# A nanobody against the helices of NrdR

A lysine projected from one helix of the bacterial transcriptional repressor NrdR, and the starting nanobody met it with both an acidic side chain and aromatic rings. All structures and binding outcomes here were computed, and none was measured.

Target sequence: MRCPKCLHPDTKVVDSRSNKDNTNIRRRRQCPECSQRFSTLEETIREGLVVTKRDGRREDYDRTKIINGIKKAAQKRPINIEQIERITSAITDRLQTLFEAEIPSVRIGEEIMNQLKQVDKIAYVRFASVYKDFRDITELAKEIHSLNDN

Starting nanobody: QVQLQESGGGLVQPGGSLRLSCAASGDILKIYSVGWYRQAPGHQRELVAVKDLIGIADYTESVKGRFTISRDNARKMVYLQMNSLKPEDTAVYYCNAEVVRLEGYYFEYYDYWGQGTQVTVSS

This is the structural model for those sequences.
Amino acid sequence: MRCPKCLHPDTKVVDSRSNKDNTNIRRRRQCPECSQRFSTLEETIREGLVVTKRDGRREDYDRTKIINGIKKAAQKRPINIEQIERITSAITDRLQTLFEAEIPSVRIGEEIMNQLKQVDKIAYVRFASVYKDFRDITELAKEIHSLNDN
Amino acid sequence: QVQLQESGGGLVQPGGSLRLSCAASGDILKIYSVGWYRQAPGHQRELVAVKDLIGIADYTESVKGRFTISRDNARKMVYLQMNSLKPEDTAVYYCNAEVVRLEGYYFEYYDYWGQGTQVTVSS
Repeated sequence: MRCPKCLHPDTKVVDSRSNKDNTNIRRRRQCPECSQRFSTLEETIREGLVVTKRDGRREDYDRTKIINGIKKAAQKRPINIEQIERITSAITDRLQTLFEAEIPSVRIGEEIMNQLKQVDKIAYVRFASVYKDFRDITELAKEIHSLNDN
Repeated sequence: QVQLQESGGGLVQPGGSLRLSCAASGDILKIYSVGWYRQAPGHQRELVAVKDLIGIADYTESVKGRFTISRDNARKMVYLQMNSLKPEDTAVYYCNAEVVRLEGYYFEYYDYWGQGTQVTVSS
């Protein structure tokens, strides 16, 4: 790290401290040439997630759209906003583990359905009926039957 | 564009019955729910009955056991059977359809409303 005063290229770390939740490290550095002290901050660089749609269009990942979809499917269900936030965070975390920068939109829909299936069968069926585009009662009945066998 | 047209309103005696009908036409992507709302003069529009895409119906408390929402998907029709009508049921009744469009990984929902049909229960 270059000294901000004398431009010496190789300053030394003399102290390091993490924040409360270990998401960043503040380092105190000293220049061996001019004795200038200064601080640097280390944190994970996180790029914005981009969603790639089936038709090739791209948009930013927006977790509020996931929250709103789950809230709609969960109408009149015993699922509160705190649970919906936790479900959405779990989906986001998993997608960030699986993908570096670009997420296929189909994978987001699948993760939402996988989480809903674990949480509430009615909310799952409401969401899946739209996402899988069920055309008739037979397809809906197959989906309900598969929930009972799993 | 989705168009909704109600019919079946009118004047009825207390304890009587009416059946409201709602015809849907136009470009419909997928109906997420259908419903009936009502508005009396000087009051806010209130939910009466709703039926979601998986067939679960819900009713406001004051009409439970008296009103029944149903739908005929083949004819794109929604009905409200109103039995044991009371003067407090007097209102303009509106048909509602909530249409859904898939936008990649999320759904956009659009509400469509009919023009309303008057139901008057004589006091």

Numbering runs sequentially along each chain and follows no antibody scheme. Mutations were always in the binder, and each variant was made from the best design so far, called the parent sequence.

## CDR3 at target K72

Y109→E replaced a CDR3 ring that lay against that lysine, target K72. Benchmarked against the parent sequence, the variant ranked about equally for predicted binding and was not kept. The glutamate still touched K72 and added a salt bridge, but contacts lost elsewhere, including CDR2 packing against target R126, may have offset it.

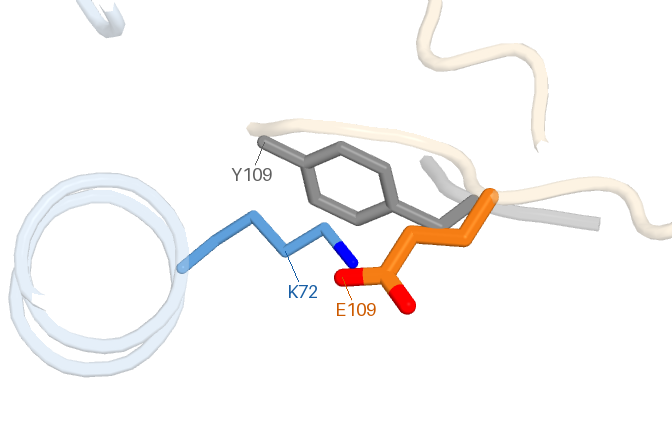
Y109→E beside target K72, with the old side chain gray, the new one orange and the target's residues blue. The close-ups each come from a single predicted structure, whose polar contacts are dashed; the text follows the consensus of the predictions, so the two can differ.

## CDR2 and its neighbouring loops

L53→Q, I54→F and I56→F changed CDR2 residues that together covered target I122, V125, R126, S129 and L140, while Y105→L removed a CDR3 ring from among target V51, K65, I66 and I108. The computed call was that binding was sharply down. No reliable pose emerged, so contacts could not explain the loss.

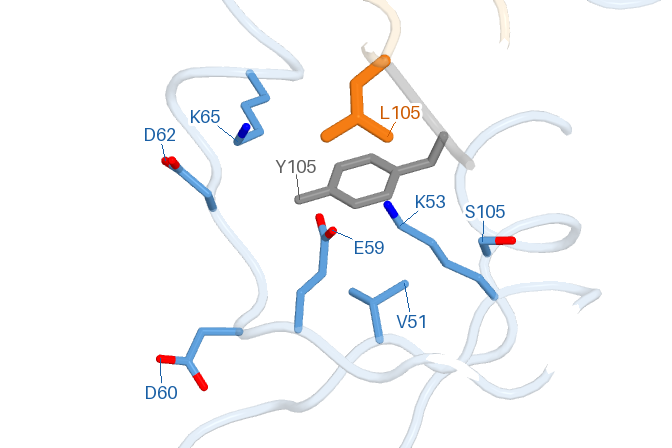
Y105→L laid onto the parent's pose, near target V51, D62 and K65.

I54→S alone shortened the CDR2 side chain resting on target V125, R126 and L140. Under this mutation, predicted binding was worse. Serine only grazed target I122 and R126, suggesting that this largely hydrophobic patch needed more nonpolar surface against it.

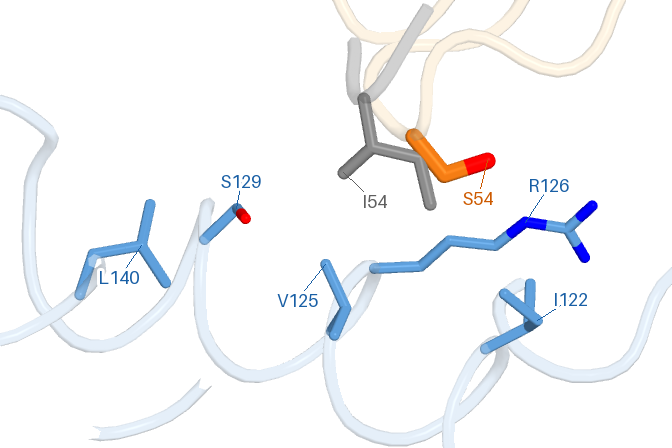
I54→S near target I122, V125, R126 and L140.

Y32→D in CDR1 came with L53→N, I56→M and D58→H in CDR2. In the parent sequence, Y32 touched target K72 and V130, L53 lay on target R126 and S129, I56 met target I122, and D58 paired with target K76. Modelled binding went down. N53 hydrogen-bonded to S129 and the R126 backbone, but D32 and M56 hardly reached the target, and H58 touched K76 without a salt bridge. The new bonds probably could not repay those losses.

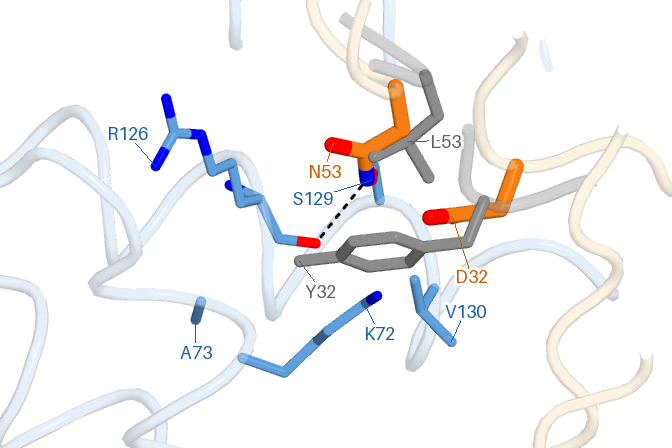
L53→N and Y32→D near target K72, R126, S129 and V130.

## The aromatic residues of CDR3

Y105→W enlarged the ring among target V51, K65, I66 and I108, where tyrosine also hydrogen-bonded to the target's D62 backbone, and Y109→F removed a hydroxyl beside target K72. The variant ranked higher for predicted binding and became the parent sequence. W105 kept the packing, extended it to target Y61, D62 and S105, and hydrogen-bonded to target E59 instead, while F109 stayed on K72. The broader indole was the likelier cause, although the two mutations were not separated.

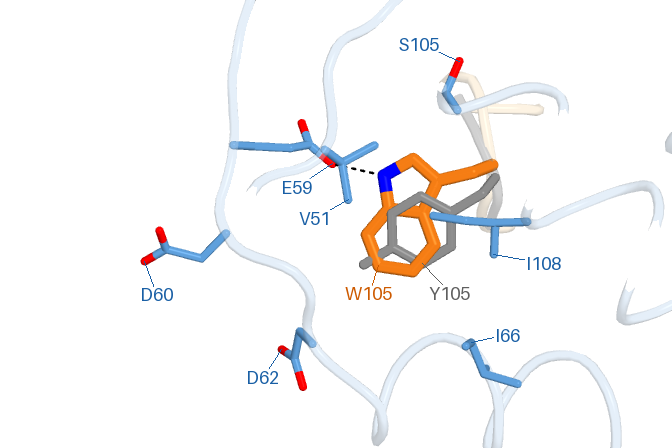
Y105→W among target V51, E59, D62, I66 and I108.

## The salt bridges and their surroundings

D58→E lengthened the CDR2 acid paired with target K76. The prediction was essentially flat, and aspartate stayed. E58 touched K76 without the salt bridge, while binder K30 gained one with target D133, perhaps in compensation.

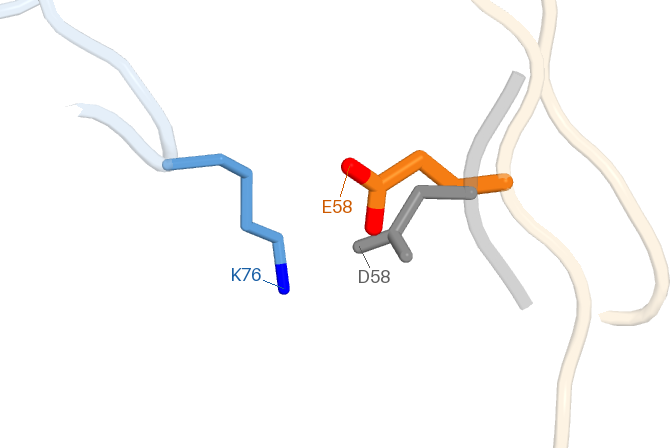
D58→E beside target K76.

D52→I in CDR2 and E98→S in CDR3 removed the acids paired with target R126 and K72. Alongside them, V100→P and F107→Y altered CDR3 residues lying on target V130 and, for F107, F127. Under these mutations, predicted binding was far worse. The model found no dependable pose, so lost charge pairing and a loop distorted by proline were only possibilities.

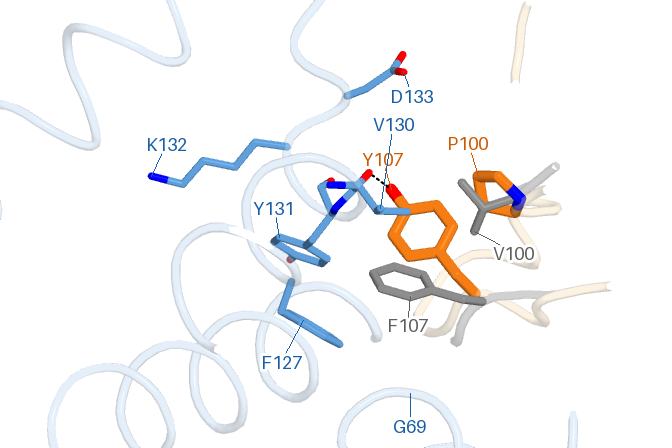
F107→Y and V100→P near target F127, V130 and Y131.

## Around target K65 and K72

A57→E changed a CDR2 residue with no steady target contact. It came with E98→D at the salt bridge to target K72, W105→Y in the pocket by target V51 and I66, and Y106→F against target K65. Computed binding fell relative to the parent sequence. D98 and F106 kept their partners, but Y105 lacked tryptophan's contacts with target Y61 and E59, a plausible but unisolated cause.

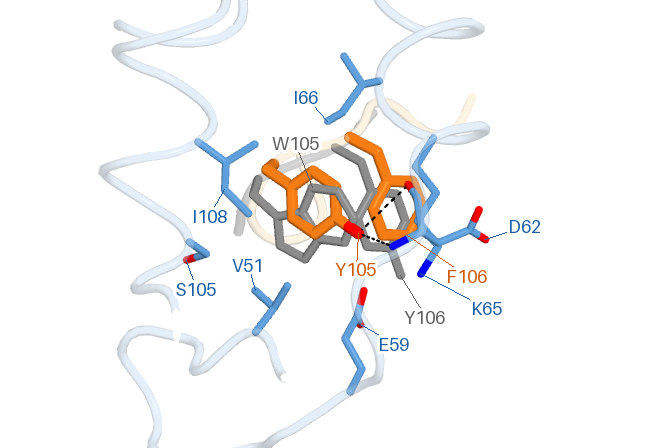
W105→Y and Y106→F near target V51, E59, K65 and I66.

Y106→S alone removed the CDR3 ring lying along target K65. Against the parent sequence, it ranked lower for predicted binding. Serine still touched K65, but binder W105 lost contact with target Y61, so the ring may have helped to seat its neighbour.

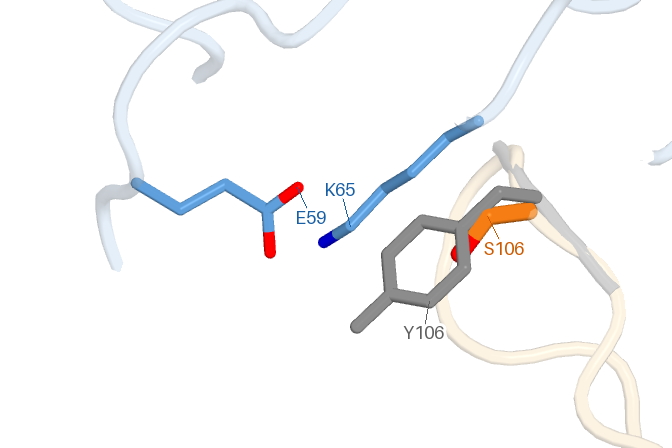
Y106→S near target E59 and K65.

Y32→I replaced the CDR1 tyrosine that lay on target K72 and V130 and hydrogen-bonded to the K72 backbone. G104→Y enlarged a CDR3 glycine that only brushed target S105 and Y131. The call was a steep drop in predicted binding. With no trustworthy pose, losing one ring could not be distinguished from crowding by the other.

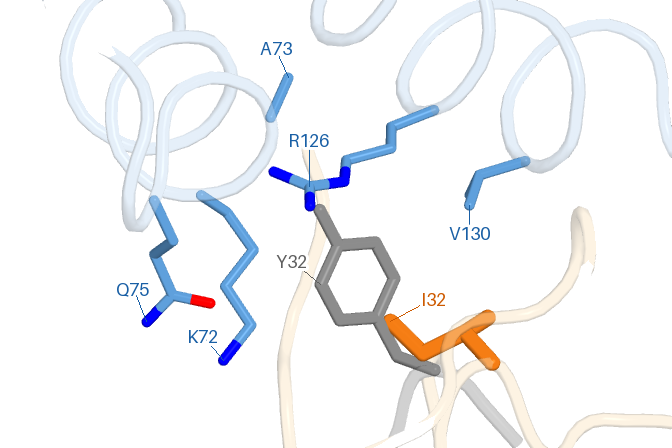
Y32→I near target K72, A73 and V130.

E98→S, G104→D, Y106→I and F109→L changed that same glycine together with the CDR3 acid paired with target K72 and the rings on target K65 and K72. Modelled binding was much worse. D104 gained a salt bridge to target R54 and a hydrogen bond to target S105, and I106 and L109 still met their lysines. However, S98 made no steady contact, and binder W105 lost target E59, Y61 and D62. The new polar contacts apparently counted for less than those disrupted.

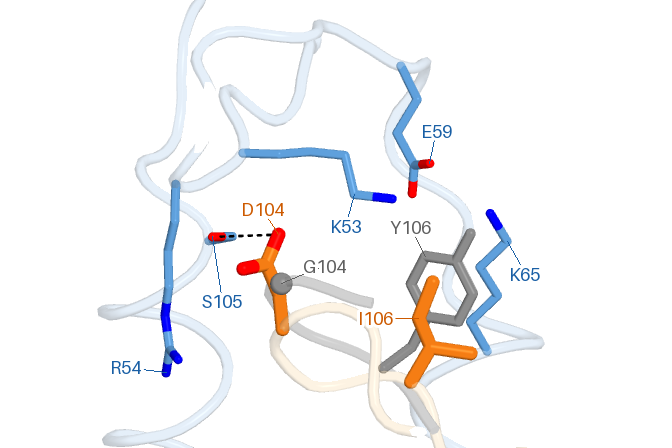
G104→D and Y106→I near target K53, R54, K65 and S105.

## The rim of the interface

E103→R reversed the charge of a CDR3 residue that had paired with target K53 at the start but only skimmed it in the parent sequence. Predicted binding went up, and the mutation was carried forward. Arginine likewise only skimmed K53, so local contacts did not explain the gain, although binder K30 picked up packing on target V130 and a salt bridge to target D133.

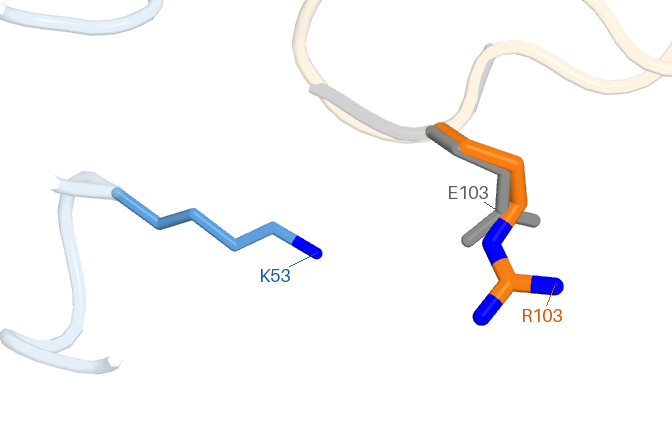
E103→R beside target K53.

I31→V trimmed a CDR1 residue with no lasting target contact. The variant ranked about level with the parent sequence for predicted binding and was set aside. Valine made no steady contact either, consistent with a position outside the interface.

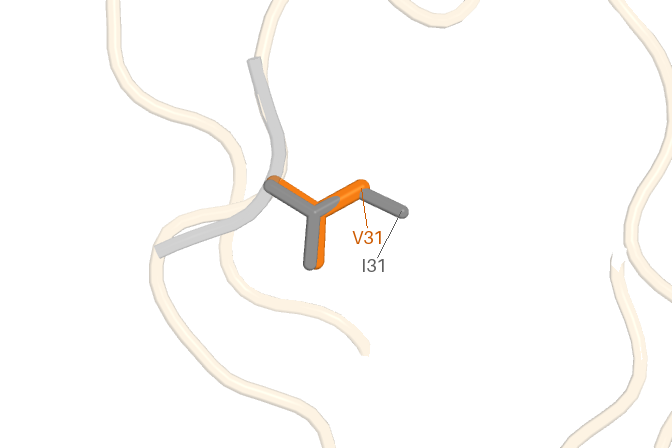
I31→V, with no target residue close enough to be drawn.

## The hydrophobic surfaces by target R126 and V51

L29→P, L53→I, E98→D and L102→N spanned all three CDRs. Binder L29 had no steady contact, L53 lay on target R126 and S129, E98 paired with target K72, and L102 rested on target Y131. The computed call was that binding was up, and this became the parent sequence. I53 and D98 kept their partners, P29 still had none, and N102 made only glancing contact. Elsewhere, binder I54 reached target I122, and the backbone of binder R103 hydrogen-bonded to target K53. The loops may have settled more favorably, but no single mutation could be credited.

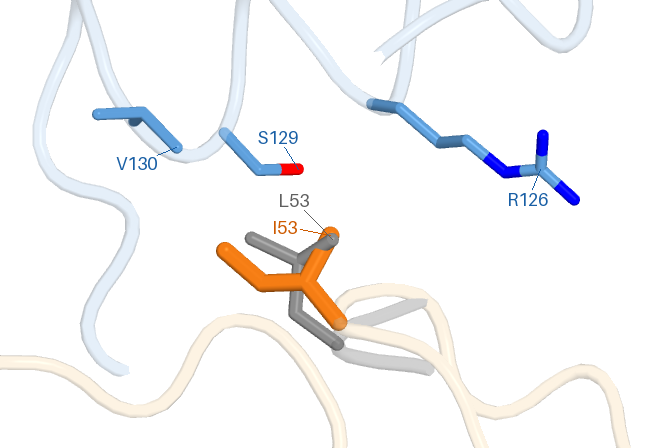
L53→I near target R126, S129 and V130.

W105→T put a small, branched side chain in place of the CDR3 indole that spanned target V51, Y61, D62, K65, I66, S105 and I108. Under this mutation, predicted binding was far worse. Threonine kept a hydrogen bond to target E59 but packed against only V51 and S105, suggesting that the bond could not substitute for the ring's broad surface.

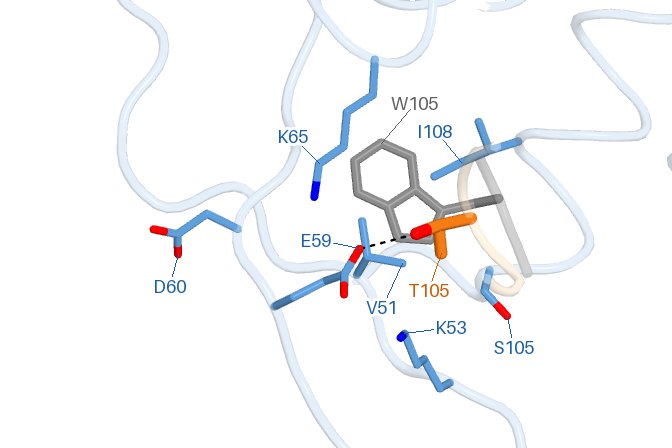
W105→T among target V51, E59, K65, S105 and I108.

## The whole interface

The best design carried L29→P, L53→I, E98→D, L102→N, E103→R, Y105→W and Y109→F, and ranked far above the starting nanobody for predicted binding.

Final sequence: QVQLQESGGGLVQPGGSLRLSCAASGDIPKIYSVGWYRQAPGHQRELVAVKDIIGIADYTESVKGRFTISRDNARKMVYLQMNSLKPEDTAVYYCNADVVRNRGWYFEFYDYWGQGTQVTVSS

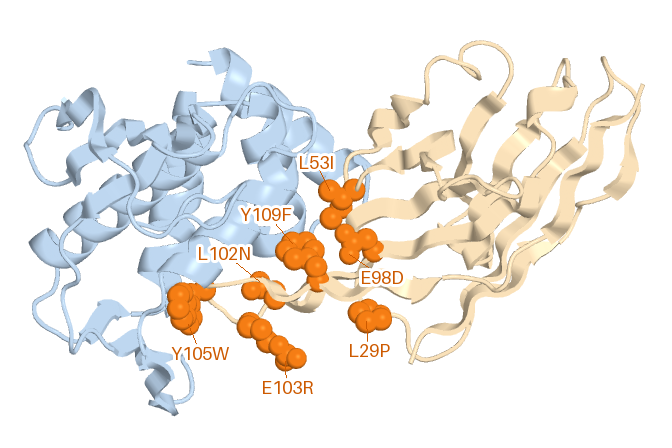
The final complex, with the target pale blue, the binder pale orange and side chains that differ from the start as orange spheres.

The predictions favored a large aromatic at binder position 105, with tryptophan filling the pocket by target V51, I66 and I108, and tyrosine at 106 along target K65. They also favored a hydrophobic side chain at 54, where isoleucine covered target V125 and L140, flanked by aliphatic residues at 53 and 56. Binder Y32, V100 and F107 covered the surface around target V130, and acids at 52 and 98 paired with target R126 and K72, although these positions were changed only in combinations. Arginine was preferred to glutamate at 103 for unclear reasons, while 31, 58 and 109 tolerated the single mutations tried.

The clearest thing to avoid was a small polar residue at 54, 105 or 106. Variants that removed the ring at 32 or the acids at 52 and 98, or replaced the glycine at 104, also fared poorly, with the blame shared among their mutations. Overall, the predictions favored preserving broad packing and existing charge pairs over trading them for new polar contacts.